# Varying a minibinder against a MIP18 family-like protein

The target is a MIP18 family-like domain-containing protein from the Terrabacteria group.

Target sequence: MTLAPPEIDLEAVRTAAGSVPDPEIRRTLAELDLLDEVETDGEGEVVVRYHLTSPLCPSPFAIDIGREVRRRVEQLPGVRRCRVDIRDHFIAADISGQVNESPVGDAPSWL

Starting binder: SYYESLPKDYQPHYVLYKMMKEVVIRILNEPDEEGAEAENDEDVVFSDDIQELIDDIIEYARENGASEYAEAFIKMARRLKRKKNQ

Every structure and binding outcome here is computed, and none is measured.

## M20V

What happens when valine replaces Met20 in the binder's first helix? The substitution is predicted to destabilize the complex severely. Met20 rests against the target's Ser54 and Leu56, and with valine no reliable binding pose emerges. The short, branched side chain probably cannot reach as far into this loop. The starting binder remains the parent sequence.

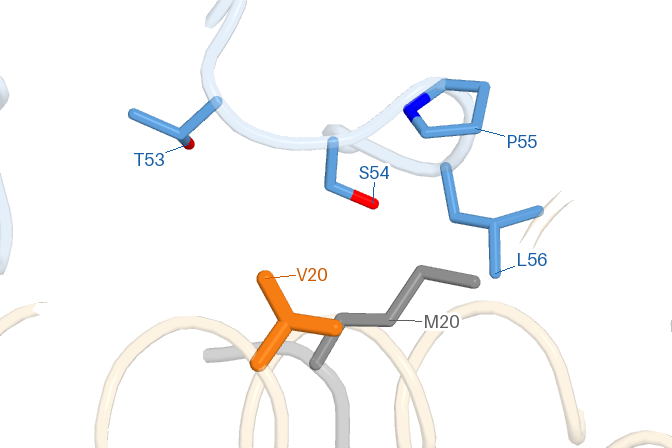
M20V beside target Thr53, Ser54, Pro55 and Leu56, with the old side chain gray, the new one orange and target residues blue. In every panel, a dashed line is a polar contact in that particular model; a bond that most other predictions lack is treated as absent in the text.

## Y69L and F73N

How does the binder's third helix respond to Y69L and F73N? Together they are expected to hurt badly, and both are dropped. Tyr69 lies against target Pro55, Leu56 and Phe90, while Phe73 only grazes the Thr53–Pro55 stretch. The variant has no convincing placement on the target. Lost aromatic surface is a plausible cause, though either substitution could be responsible.

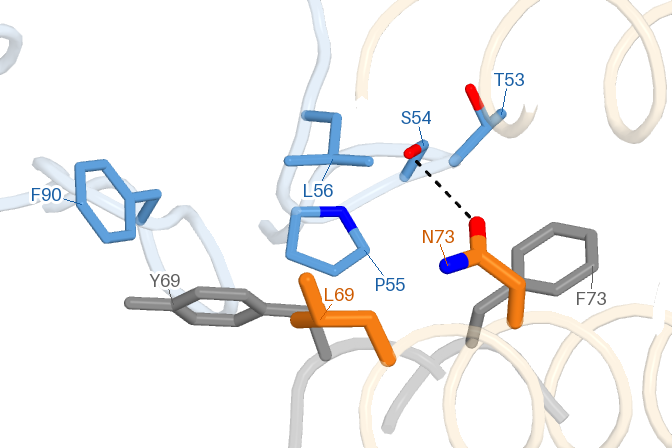
Y69L and F73N near target Thr53 through Leu56 and Phe90.

## V24I

Does an extra methyl group from V24I matter? Predicted binding stays about the same. Valine and isoleucine at this first-helix position both touch the target's Ile25, so the added carbon appears to fit without contributing much. The parent sequence keeps valine.

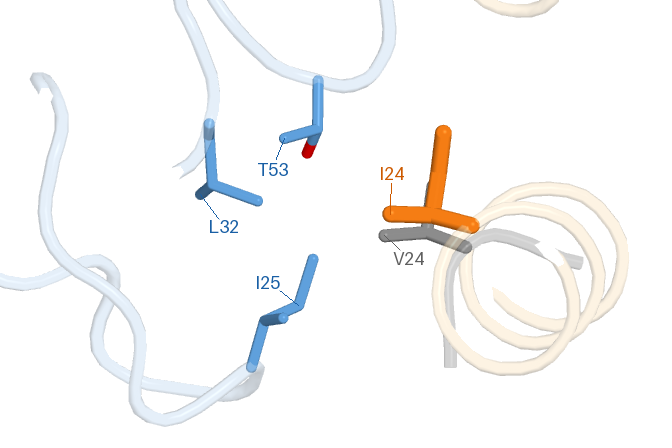
V24I with target Ile25, Leu32 and Thr53.

## K21Q

What comes of removing a first-helix charge with K21Q? This is expected to help, and the variant becomes the parent sequence. Lys21 forms a salt bridge with target Glu24, whereas Gln21 leans on target Ile25 and hydrogen-bonds to Thr53. Meanwhile, the binder's Lys18 picks up the pairing with Glu24, and its Tyr2 meets target Pro58. The benefit may come from adding contacts while keeping the acid paired.

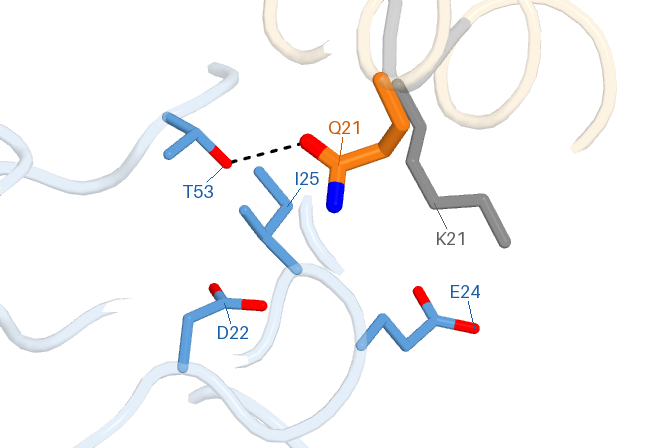
K21Q among target Asp22, Glu24, Ile25 and Thr53.

## Y2I and R79N

What about Y2I in the binder's opening loop, with R79N in its third helix? The pair makes little predicted difference and is set aside. Tyr2 touches target Pro58 and Pro60 and hydrogen-bonds to the Ser59 backbone, but isoleucine holds no lasting contact. Asn79 hydrogen-bonds to target Asp33, which Arg79 only brushes. The loss and gain may cancel, or both may be minor.

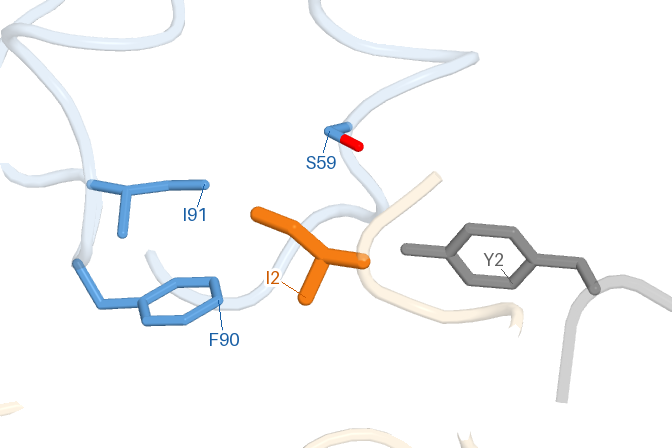
Y2I with target Ser59, Phe90 and Ile91, the old binder superimposed on the new pose.

## K18R and A72K

How do K18R in the first helix and A72K in the third fare? They are predicted to stabilize the complex, and both join the parent sequence. Arg18 keeps the lysine's salt bridge to target Glu24. Ala72 scarcely reaches target Pro55, while the longer Lys72 lies against Asp88. A positive side chain should suit that acidic neighbor, but neither substitution can be credited alone.

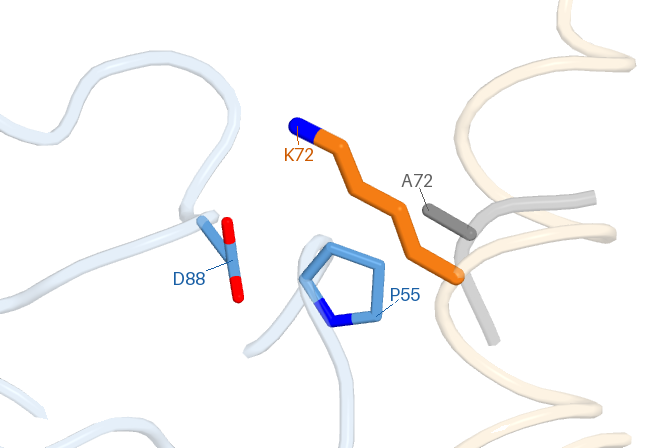
A72K beside target Pro55 and Asp88.

## Y14H, Y17L and R79K

What follows from combining Y14H, Y17L and R79K? A large destabilization is predicted, so none is kept. In the binder's first helix, Tyr14 touches target Pro58, while Tyr17 spans Glu24, Ser54, Leu56, Cys57 and Pro58 and hydrogen-bonds to Glu24. Binder Arg79 merely skims target Asp33. The variant yields no dependable pose. Leu17, lacking both ring and hydroxyl, is a reasonable suspect, although its effect is not isolated.

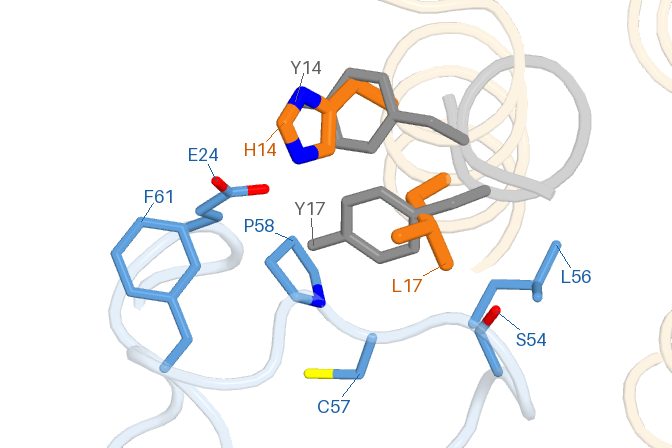
Y17L and Y14H facing target Glu24, Ser54, Leu56 through Pro58, and Phe61.

## H13K, Q21R and M76Y

Where do H13K, Q21R and M76Y take the design? The trio is expected to help and is carried into the parent sequence.

In the binder's first helix, Lys13 keeps histidine's contacts with target Leu56 and Phe90. Arg21 gives up glutamine's hydrogen bond to target Thr53, but forms a salt bridge with Glu24 and a hydrogen bond to its backbone. In the third helix, Tyr76 retains methionine's contact with target Thr53, adds Leu34 and hydrogen-bonds to the Leu32 backbone. Binder Arg79 also gains a hydrogen bond to target His51. Any of these changes could contribute.

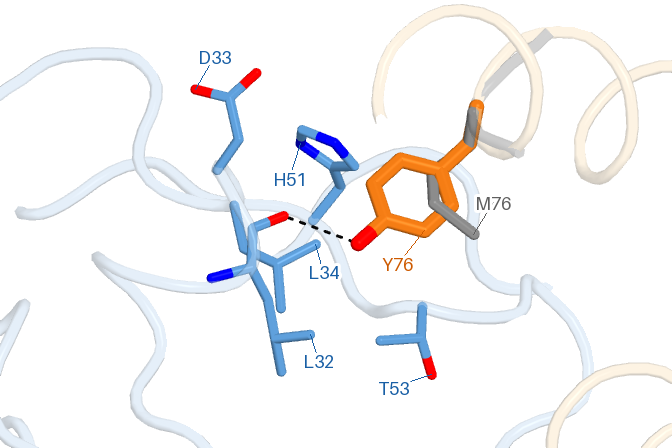
M76Y with target Leu32, Asp33, Leu34, His51 and Thr53.

## Y76D

What does Y76D do on its own? Predicted binding hardly moves, and the parent sequence stands. Asp76 loses the tyrosine's contacts and only brushes target His51 and Leu52, while binder Arg79 lets go of His51. Elsewhere, binder Arg21 and Lys72 settle against target Ile25 and Pro55, respectively. These gains may compensate, and the ring at position 76 appears dispensable.

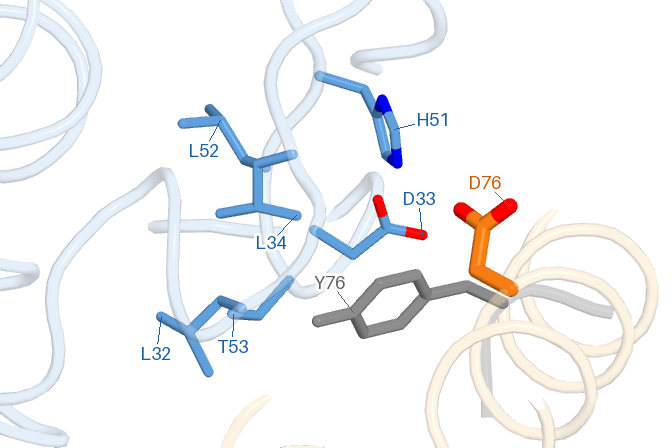
Y76D near target Leu32 through Leu34 and His51 through Thr53.

## E4D, V15I and Y69F

Do the conservative substitutions E4D, V15I and Y69F register? No real change is predicted, and they are not adopted. Binder positions 4, in the opening loop, and 15, in the first helix, have no persistent target contact before or after. Phe69 covers target Pro55, Leu56 and Phe90 just as tyrosine does, suggesting that this nonpolar patch needs no hydroxyl.

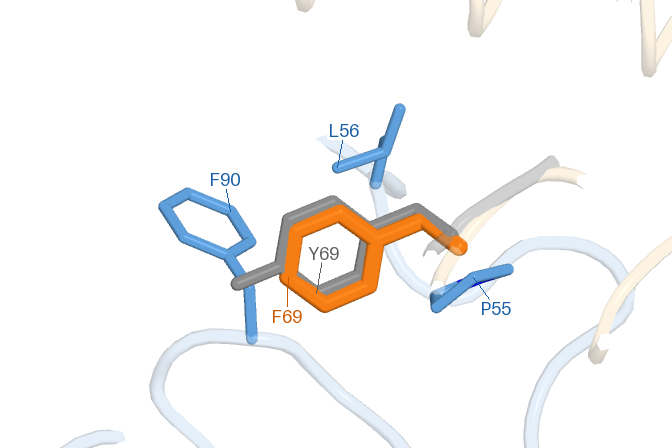
Y69F against target Pro55, Leu56 and Phe90.

## Y17R

How does Y17R, which offers a positive charge to target Glu24, turn out? It is expected to hurt a great deal and is discarded. Arg17 does form a salt bridge with Glu24 and still touches target Leu56 and Pro58, but it loses tyrosine's packing against Glu24, Ser54 and Cys57. Binder Arg21 also loses its own salt bridge, though Tyr76 gains contact with target His51. The variant seems to trade a close-fitting ring for a charge pairing the binder already had.

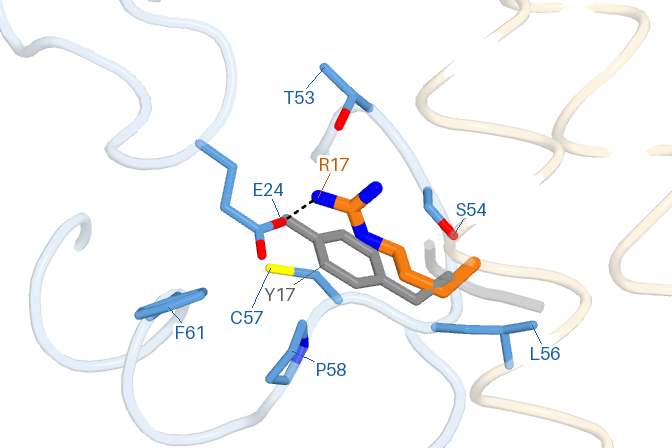
Y17R with target Glu24, Thr53, Ser54, Leu56 through Pro58, and Phe61.

## Y10L, R18K and Y69F

What is the effect of Y10L and R18K in the first helix, alongside Y69F? The variant is predicted to bind much like the parent sequence, which is retained. Binder Leu10 still meets target Phe90, and Phe69 preserves its tyrosine's contacts. Neither arginine nor lysine at binder position 18 now engages the target steadily. Binder Arg21 gains target Ile25 while Leu28 slips off target Leu32, with no evident net effect.

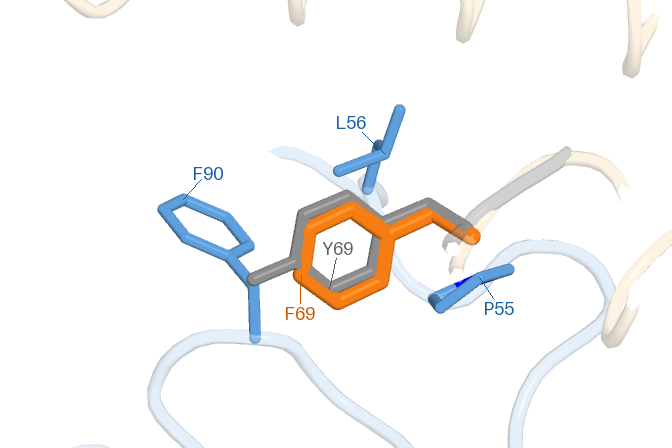
Y69F alongside target Pro55, Leu56 and Phe90.

## L28K and Y76S

And if L28K in the first helix is paired with Y76S? This is predicted to destabilize the complex sharply, and neither goes forward. Like leucine, Lys28 touches target Arg27 and Leu32. It adds a hydrogen bond to the target's Glu31 backbone, but also brings positive charge close to Arg27. Ser76 loses the ring's contacts and barely reaches target His51, which binder Arg79 releases. Since Y76D tolerates similar losses, repulsion at position 28 is the likelier cause, though it is not tested alone.

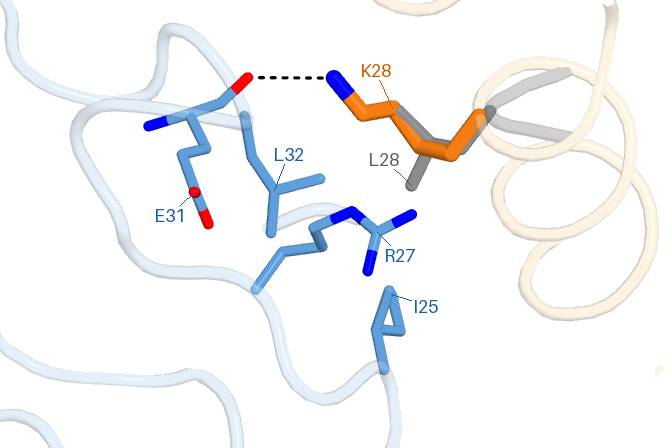
L28K near target Ile25, Arg27, Glu31 and Leu32.

## K13H and Y17H

What do the histidines of K13H and Y17H bring? Their predicted effect is about neutral, leaving the parent sequence in place. Binder His13 keeps contact with target Leu56 and Phe90. His17 preserves tyrosine's full footprint and hydrogen-bonds to both target Glu24 and Ser54, so another flat, polar ring appears to serve. Other contacts shuffle: the binder gains packing against target Ile25, His51 and Thr53, and loses some against Leu32 and Pro60.

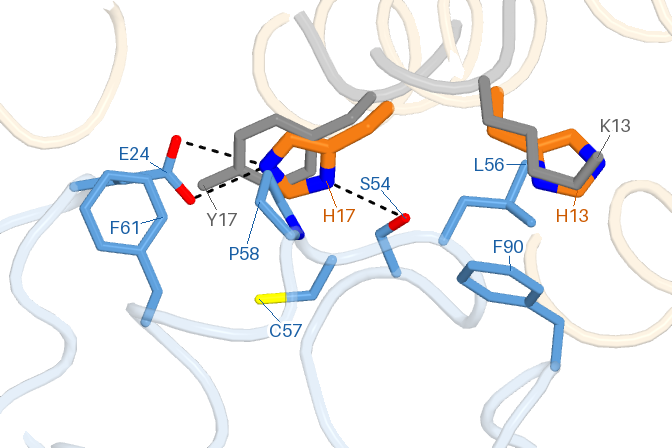
Y17H and K13H with target Glu24, Ser54, Leu56 through Pro58, Phe61 and Phe90.

## E22R and Y69F

Does reversing a first-helix charge with E22R, together with Y69F, shift anything? The pair is expected neither to help nor to hurt, and is left out. Binder position 22 makes no lasting target contact with either charge, while Phe69 again sits on target Pro55, Leu56 and Phe90.

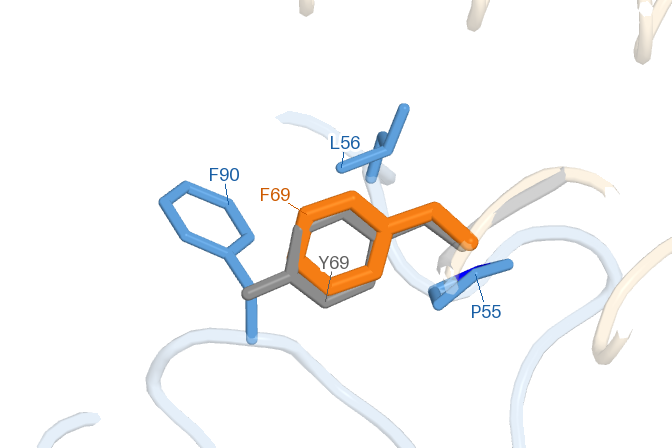
Y69F next to target Pro55, Leu56 and Phe90.

## E4D and Y69F

How do E4D and Y69F behave without V15I? Predicted stability is essentially unchanged, as is the parent sequence. Shortening the acid at binder position 4 creates no steady target contact, and Phe69 reproduces tyrosine's packing against the target.

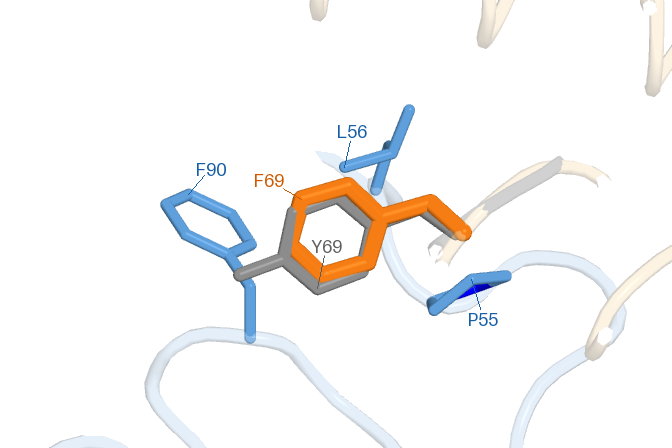
Y69F and the target patch formed by Pro55, Leu56 and Phe90.

## M20L, Y69I and F73R

What results from M20L, Y69I and F73R together? They are expected to hurt substantially and are rejected. Binder Leu20 and Ile69 hold none of the contacts that methionine and tyrosine make around target Leu56. Binder Lys13 also loses target Phe90, and Leu16 loses Leu56. Arg73 hydrogen-bonds to the target's Thr53 backbone, and new contacts appear at target Ile25 and Arg27. These apparently cannot replace the nonpolar packing, though the blame cannot be assigned to one substitution.

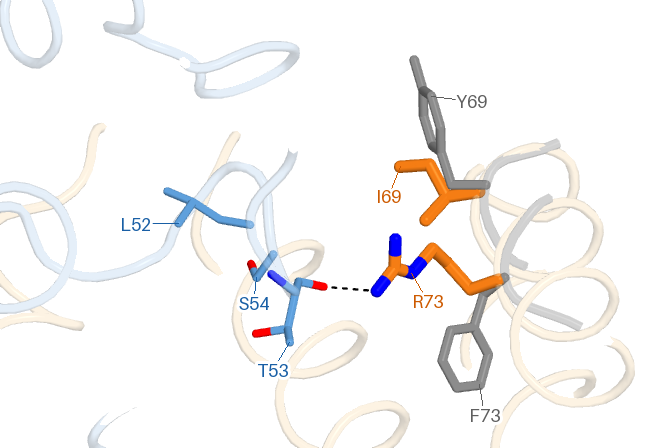
F73R and Y69I near target Leu52, Thr53 and Ser54, with the old binder overlaid on the new pose.

## Y3F

Does removing a hydroxyl from the binder's opening loop with Y3F matter? Little change in binding is predicted, and the substitution is not kept. Tyr3 has no consistent target contact, whereas Phe3 lies against target Glu24 and Phe61. The contacts do not explain why this brings no gain.

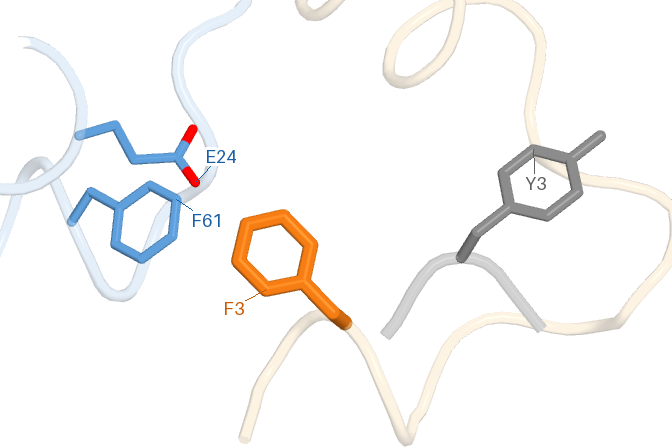
Y3F beside target Glu24 and Phe61, with the old binder aligned to the new pose.

## The resulting design

The best design carries H13K, K18R, K21R, A72K and M76Y relative to the start. It is predicted to form a far more stable complex, with a confidently modelled interface.

Final sequence: SYYESLPKDYQPKYVLYRMMREVVIRILNEPDEEGAEAENDEDVVFSDDIQELIDDIIEYARENGASEYAEKFIKYARRLKRKKNQ

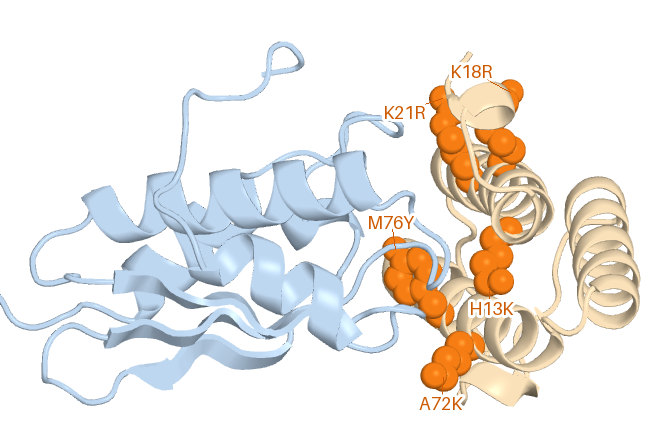
The whole final complex, with the target pale blue, the binder pale orange and side chains that differ from the start as orange spheres.

## What this target wants from a binder

The predictions favor close packing around the target's Ser54–Pro58 loop and Phe90. On the binder, that means a ring able to hydrogen-bond at position 17, tyrosine or histidine, with methionine at 20 and tyrosine or phenylalanine at 69. Binder Tyr10, Lys13 and Leu16 complete this patch, while Val24, Leu28 and Leu80 cover the target's Ile25 and Leu32.

Around that center, the favored design sets binder Arg21 against target Glu24, and Arg79 and Lys83 against target Asp33. These charges are not all essential, since glutamine at 21 also works in the models when Lys18 pairs with Glu24. Binder positions 4, 15 and 22 tolerate the substitutions tried, and 76 accepts aspartate.

The predictions argue most clearly against valine at binder position 20 and arginine at 17. With less certainty, because the evidence comes from combined substitutions, they also disfavor leucine at 17 or 20, aliphatic residues at 69 alongside loss of Phe73, and a positive charge at 28 beside the target's Arg27.